# Mutating an antibody Fv against the RNA-binding protein Hfq

Our target was Hfq from a Bacillota bacterium: MNKLTQNLQDRFLDLLRSQNIAVTVYLLNGYQIKGVITGFDSFTIVVSDGTREDLIYKHAISTITPSRFVNFIPTKEKGENAESG

We started from this antibody Fv: VH: QVQLQQSGPGLVKPSQTLSLTCGISGDSIKKDFVLWNWLRQSPSRGLEWLGRTLYRGRWTNDYAVSMKSRITINPDTSRNQFSLQLNSVTPEDTAVYYCARTSVDLEAGLAIKMDVWGRGTLVTVSS VL: QSVLTQPPSASGTPGQRVTISCSGSSSNIGRRHVNWYQQVPGKPPKLLIYYNDKRPSGVSDRFSGSKSGTSASLAISGLQSEDEADYYCEALDNSLNATVFGGGTKLTVL

Folding the sequences together gives this model.
Amino acid sequence: MNKLTQNLQDRFLDLLRSQNIAVTVYLLNGYQIKGVITGFDSFTIVVSDGTREDLIYKHAISTITPSRFVNFIPTKEKGENAESG
Amino acid sequence: QVQLQQSGPGLVKPSQTLSLTCGISGDSIKKDFVLWNWLRQSPSRGLEWLGRTLYRGRWTNDYAVSMKSRITINPDTSRNQFSLQLNSVTPEDTAVYYCARTSVDLEAGLAIKMDVWGRGTLVTVSS
Amino acid sequence: QSVLTQPPSASGTPGQRVTISCSGSSSNIGRRHVNWYQQVPGKPPKLLIYYNDKRPSGVSDRFSGSKSGTSASLAISGLQSEDEADYYCEALDNSLNATVFGGGTKLTVL
């Protein structure tokens, strides 16, 4: 069992990072930071606009909004004898 | 297509403020993943980056360390343009000034590139 | 004095290959990608190569770039008279928090 499929936060962040999906990070203080998530750990995320990287503490984040639709909740794909993907 | 159109006086007296504007057509100054730069070029200094402005949910400016005490770059969203003000000029500020757009390639590792340039404005600082 | 070092001039004959070097440091080229610009006299610089070796649409495949360590190189194959121009390398610099350029290389086609 992949531990990322059971941790909603890690799956969400790893999907955004691995696919270079642009995000808007809404901070509790009302500021917004636009960029791509380039890394994260248990307490922080790193957001880059190509010139600078901001380290953002997760506890200061209200919402992370991707620029496009994402499926961060895994669904079991219908198996079949055709191996459809 | 994106075009940058520069305007401003070509002659400025020493100790005064140099002011230039860069109008943007075919793009929005608030577009995500673009940055708006000012540069200059002279025979003695070559091509020199002065600073930039960008919108990251709020306006953010970066200035060359050598220029920080004298430079201001202001975005104007209602006119879709950005300006350069350089205070207390001397003859060493004589140069061709350029505005330029930097775009970010999300599919190429967040690579940045100055892909659109204005035509340049010669500014002479002389009494 | 430019942060990145380029030879002030280079030359070649039509059909030949020429290279232009760009030397930096660990605070710029060593950690950041390199872009190259071509400037014909009287015109603004034009993007030629970005991200070390990528060509924007409309740039001939005669132009190629590479990076190794803290140095970069622009190569022009099949040299043509219209390649006569100034060439600049550029990178971000982490120590200066700035975009930095080379001093430029004037290419003459003989």

The site comprised Hfq strand residues Gln32 to Val36, Thr38, Ser48 and Asp54, loop residues Asn20, Ala22 and Asp49 to Arg52, and helical Gln19. Numbering runs sequentially along each chain, and antibody residues are marked VH or VL.

Every structure and binding outcome here was predicted, with nothing measured. A script chose the mutations, and each candidate was compared with the best design so far, the baseline.

## VH R58W and VL R32L

VH Arg58, in CDR-H2, lay against Hfq Tyr31, while VL Arg32, in CDR-L1, hydrogen-bonded to the backbone of Hfq Thr51. We replaced both with hydrophobic residues.

By the model, this candidate was less likely to bind, and we discarded it. It had no reliable placement on Hfq. Leucine cannot supply arginine's side-chain hydrogen bond, though the bulky tryptophan could also have been responsible.

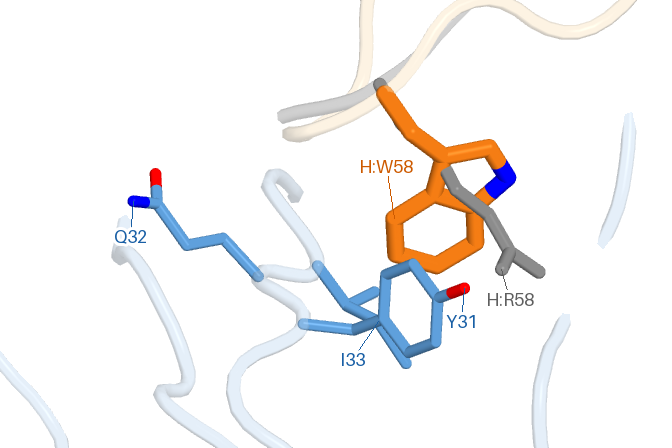
VH R58W near Hfq Tyr31, Gln32 and Ile33, with the old side chain gray, the new one orange and target residues blue. These views use one predicted model apiece and draw its polar contacts as dashes; the text follows the consensus of the predictions, so the two can differ.

## VH V104T/E107S

In CDR-H3, VH Val104 grazed Hfq Asp49 and Gly50, and VH Glu107 made no lasting contact.

The predicted chance of binding hardly moved, so the baseline stayed. The threonine hydrogen-bonded to the Hfq Asp49 backbone, and VH Phe33 and Arg56 added contacts, but VL Arg32 lost its bond to Hfq Thr51. Gains and losses may have cancelled.

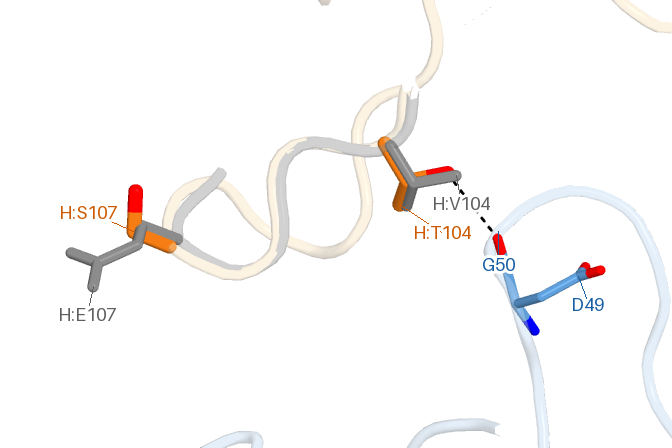
VH V104T/E107S with Hfq Asp49 and Gly50.

## VH D32N/R56F

VH Asp32, in CDR-H1, formed a salt bridge with Hfq Lys34. VH Arg56, in CDR-H2, bonded to that lysine's backbone and paired with Hfq Asp49 and Asp54, despite lying against positively charged Hfq Arg52.

Binding became far less likely in the model, which found no convincing pose, and we dropped the pair. Both mutations removed salt bridges, and a phenyl ring probably suited the acidic residues poorly.

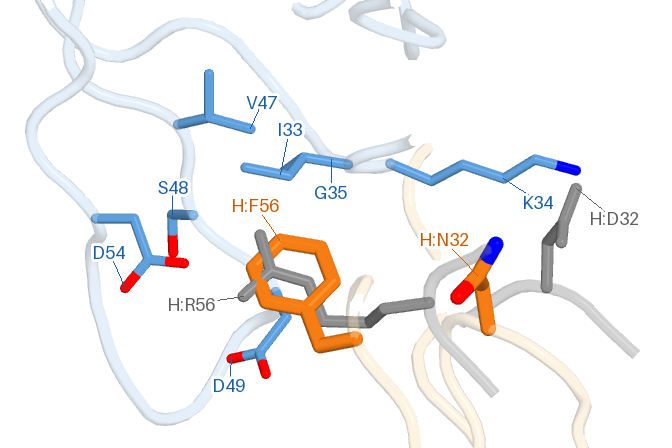
VH D32N/R56F with Hfq Lys34, Asp49, Asp54 and their neighbors.

## VH L54F/R58Y

Within CDR-H2, VH Leu54 brushed Hfq Asp49 and Arg52, and VH Arg58 rested on Hfq Tyr31.

The model rated this candidate more likely to bind, making it our baseline. The phenylalanine kept the light contacts and also reached Hfq Thr51, while the tyrosine skimmed Hfq Gln32 and Ile33. The rings may have fitted the surface better, but such faint contacts explained little.

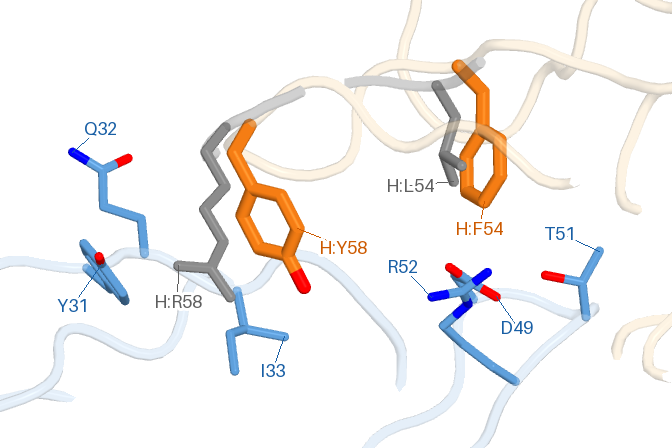
VH L54F/R58Y with Hfq Tyr31 to Ile33, Asp49, Thr51 and Arg52.

## VH T102A/S103T

Neither VH Thr102 nor Ser103, early in CDR-H3, touched Hfq consistently.

Predicted binding became more likely, and we kept both mutations. The new residues also stayed clear of the target. Elsewhere, VL Arg32 gained a hydrogen bond to the Hfq Gly50 backbone and lost a salt bridge with Hfq Glu53, while VH Leu35 left Hfq Thr51. Any benefit was presumably indirect, through loop shape.

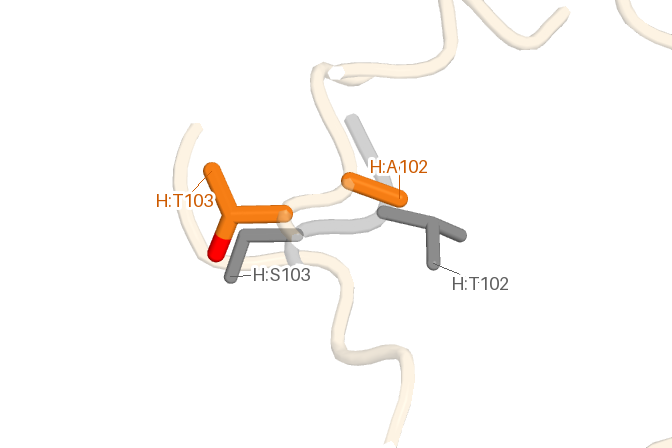
VH T102A/S103T, with no Hfq residue close enough to draw.

## VH F33L/R56K/V104L

VH Phe33, in CDR-H1, covered Hfq Ala22, Gly35 and Val36. VH Arg56 bridged Hfq Asp49 and Asp54, and VH Val104 just reached that same Asp49.

This candidate was much less likely to bind, by the model, and was rejected. VH Leu104 packed against Hfq Asp49 and other CDR-H3 residues gained contacts, but VH Leu33 lost its hold. The lysine kept the salt bridge to Hfq Asp49 while losing Hfq Asp54 and the backbone bond to Hfq Lys34. Positive charge alone may not replace arginine's broad, forked tip, although the lost ring could have mattered as much.

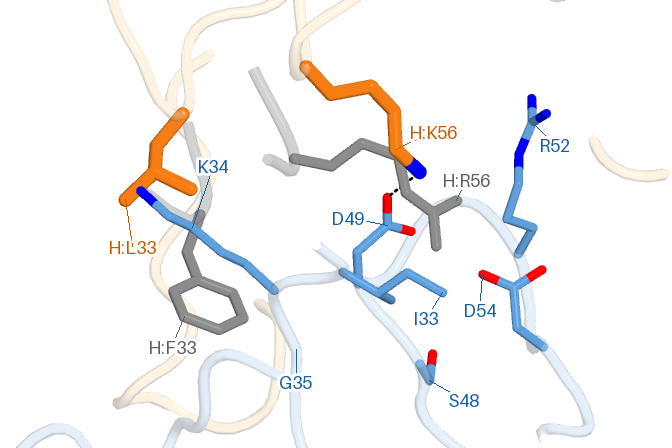
VH F33L/R56K with Hfq Lys34, Gly35, Asp49, Arg52 and Asp54.

## VH F54W/I112M

VH Phe54 lightly touched Hfq Asp49, Thr51 and Arg52, while VH Ile112, in CDR-H3, sat against Hfq Gly50 and Thr51.

The modelled likelihood of binding fell sharply, leaving the baseline in place. No dependable pose emerged. Tryptophan may have crowded this Hfq loop, or flexible methionine may have supported it less well than branched isoleucine.

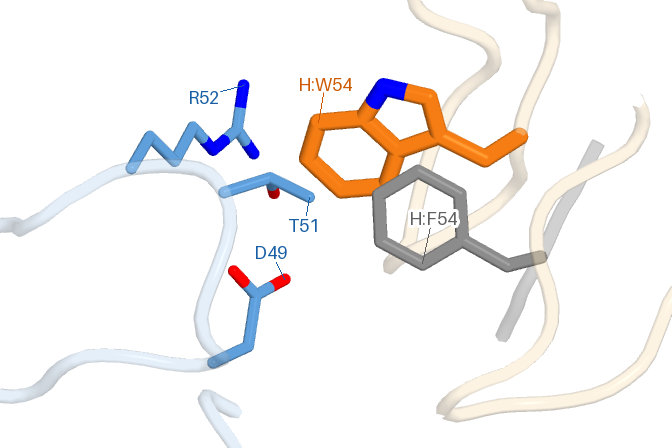
VH F54W beside Hfq Asp49, Thr51 and Arg52.

## VH L110G/I112L

In CDR-H3, VH Leu110 packed against Hfq Val36 and Ser48, and VH Ile112 against Hfq Gly50 and Thr51.

We set this candidate aside as far less likely to bind in the prediction. The model could not settle on a complex. Glycine removed a hydrophobic side chain and probably loosened the loop, and leucine's different branching may have added to the cost.

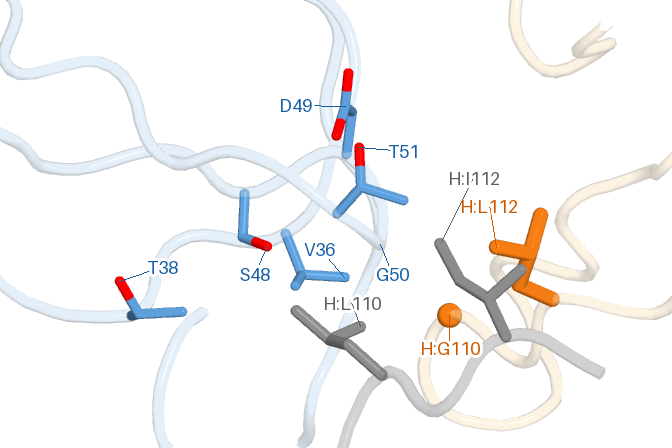
VH L110G/I112L with Hfq Val36, Thr38 and Ser48 to Thr51.

## VH F33T/R56F

VH Phe33 lay across Hfq Ala22, Gly35 and Val36, and VH Arg56 held its salt bridges to Hfq Asp49 and Asp54.

Predicted prospects of binding dropped steeply, so neither mutation was retained. The pose was uncertain. Threonine was probably too small to cover the nonpolar patch, and phenylalanine offered the aspartates no charge.

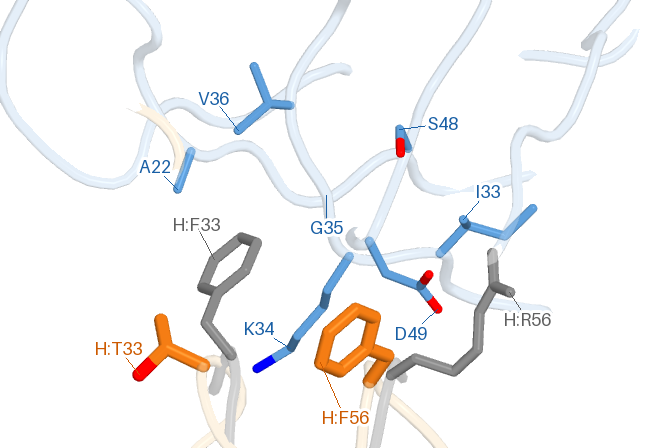
VH F33T/R56F laid onto the baseline pose, with Hfq Ala22, Ile33 to Val36, Ser48 and Asp49.

## VH D32T and VL H33T

VH Asp32 both packed and formed a salt bridge with Hfq Lys34. VL His33, in CDR-L1, had no steady partner on Hfq.

The model found binding more likely, and this became the baseline. VH Thr32 still packed on the lysine, VL Thr33 stayed out of contact, and VH Leu106 gained Hfq Val36. The salt bridge thus appeared dispensable, which pointed toward R56F as the likelier culprit in VH D32N/R56F.

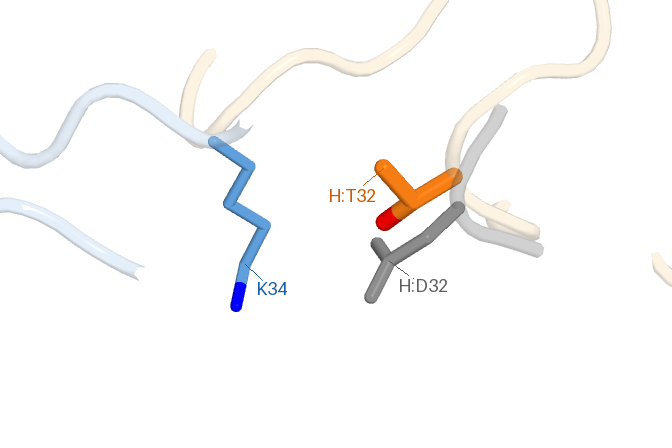
VH D32T beside Hfq Lys34.

## VH Y58F/V104I

VH Tyr58 skimmed Hfq Gln32 and Ile33, as VH Val104 did Hfq Asp49 and Gly50.

This candidate came out less likely to bind in the model and went no further. The phenylalanine kept the same faint contacts. The isoleucine pressed on Hfq Asp49, while VH Arg56 stopped packing there and VH Phe33 and Leu106 lost Hfq Val36. As with V104L, extra bulk may have displaced neighbors, though the missing hydroxyl could also have counted.

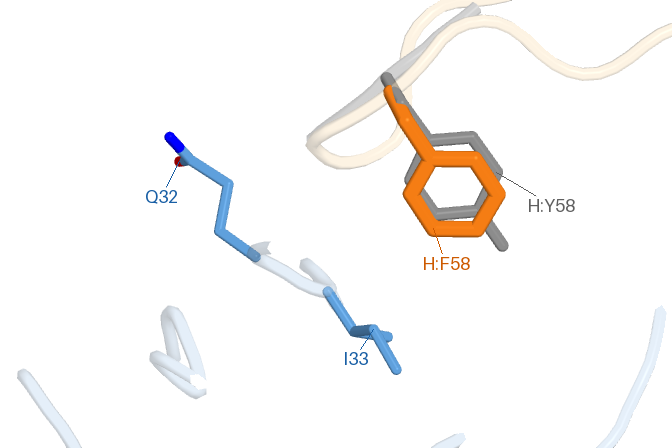
VH Y58F near Hfq Gln32 and Ile33.

## VH A108L/G109N and VL P56A

VH Ala108 and Gly109, in CDR-H3, and VL Pro56, in CDR-L2, all lacked stable contact with Hfq.

The computed likelihood of binding rose, and all three were carried forward. None of the replacements engaged the target, but VH Leu35 regained Hfq Thr51 and VH Leu106 reached Hfq Ala22. Replacing glycine may have steadied CDR-H3, though no mutation was tested alone.

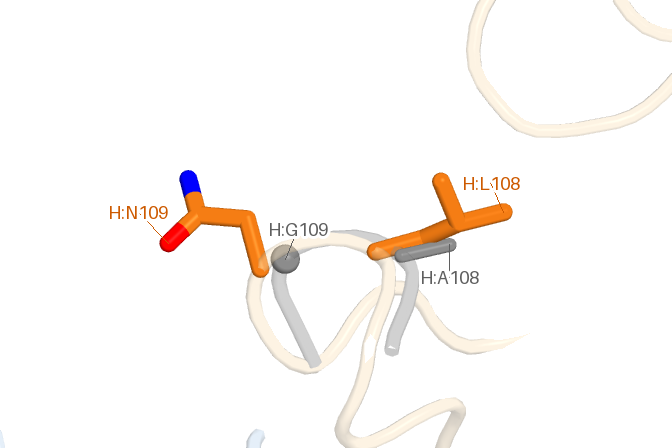
VH A108L/G109N, with no Hfq residue near enough to show.

## VH R56E/L110M

VH Arg56 paired with Hfq Asp49 and Asp54, while VH Leu110 lay on Hfq Val36, Ser48 and Gly50.

By the model, binding was far less likely, and we kept the baseline. There was no trustworthy pose. Glutamate would probably be repelled by the aspartates, even with Hfq Arg52 nearby, and methionine's share was unclear.

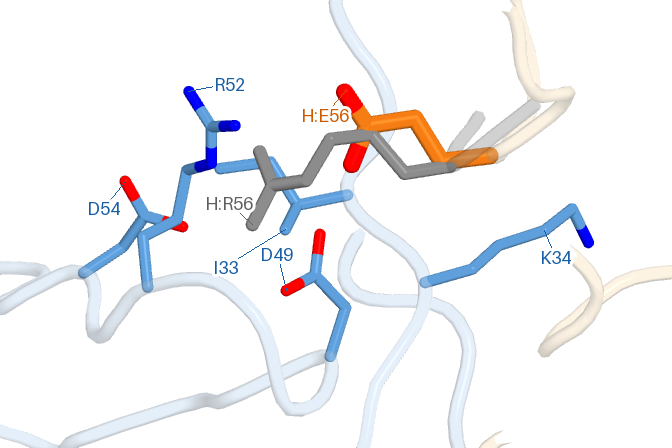
VH R56E laid onto the baseline pose, with Hfq Ile33, Lys34, Asp49, Arg52 and Asp54.

## VH R52S/Y55I

In CDR-H2, VH Arg52 sat close to the like-charged Hfq Arg52, and VH Tyr55 packed against Hfq Lys34.

The pair made predicted binding much less likely and was discarded. Neither new residue held a contact, and VL Arg32 lost its bond to Hfq Thr51, although VH Tyr58 reached Hfq Tyr31. Any relief of repulsion was apparently outweighed, perhaps by losing the ring against the lysine or the arginine's support for the loop.

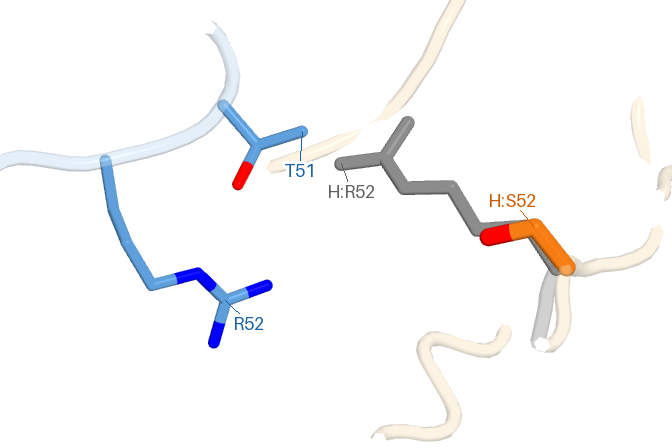
VH R52S near Hfq Thr51 and Arg52.

## VH R56Y/G57E

VH Arg56 engaged the Hfq Lys34 backbone, Asp49 and Asp54, and neighboring VH Gly57 grazed Hfq Gln32 and Lys34.

The model judged this candidate far less likely to bind, so the baseline stood. It yielded no credible complex. Tyrosine could not form the salt bridges, and glutamate may have crowded or strained the turn.

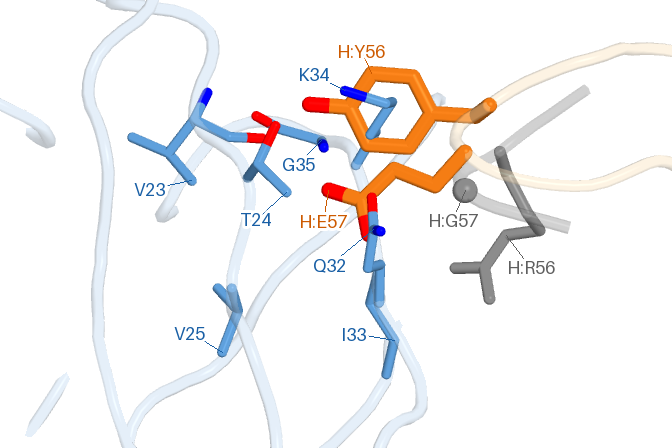
VH R56Y/G57E laid onto the baseline pose, with Hfq Val23 to Val25 and Gln32 to Gly35.

## The resulting design

The best design carried VH D32T/L54F/R58Y/T102A/S103T/A108L/G109N and VL H33T/P56A. By the model, it was far more likely to bind than the start, with a confidently predicted interface.

Its sequences were: VH: QVQLQQSGPGLVKPSQTLSLTCGISGDSIKKTFVLWNWLRQSPSRGLEWLGRTFYRGYWTNDYAVSMKSRITINPDTSRNQFSLQLNSVTPEDTAVYYCARATVDLELNLAIKMDVWGRGTLVTVSS VL: QSVLTQPPSASGTPGQRVTISCSGSSSNIGRRTVNWYQQVPGKPPKLLIYYNDKRASGVSDRFSGSKSGTSASLAISGLQSEDEADYYCEALDNSLNATVFGGGTKLTVL

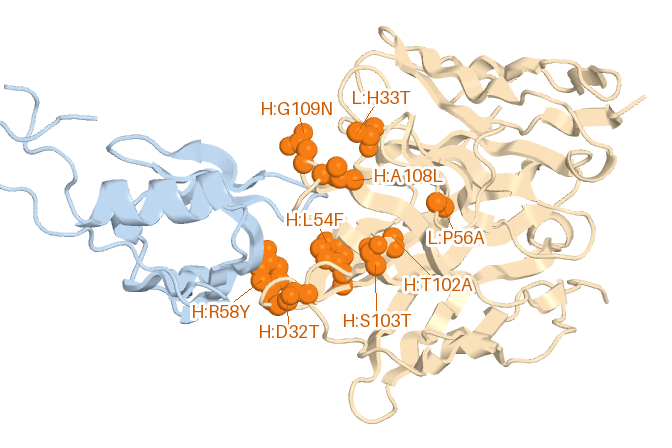
The whole final complex, with Hfq pale blue, the Fv pale orange and side chains differing from the start as orange spheres.

## What Hfq wanted from a binder

The predictions favored arginine at VH 56, bridging Hfq Asp49 and Asp54 while its backbone bonded to Hfq Lys34. Every candidate replacing it fared far worse, though each carried other mutations too.

They also favored nonpolar cover, with VH Phe33, Leu106 and Leu110 around Hfq Ala22 and Val36, and VH Leu35, Phe54 and Ile112 against the Hfq Gly50–Thr51 loop. VL Arg32 hydrogen-bonded to that loop's backbone, and framework VH Asp62 paired with Hfq Arg52. At Hfq Lys34, packing by VH Thr32 and Tyr55 sufficed without a salt bridge.

Gains came with mutations at the interface's edge or outside it. With the caveat that mutations came in groups, the predictions argued against shrinking VH Phe33, altering VH Leu110 or Ile112, adding bulk at VH 104, or replacing VH Arg52 and Tyr55 together.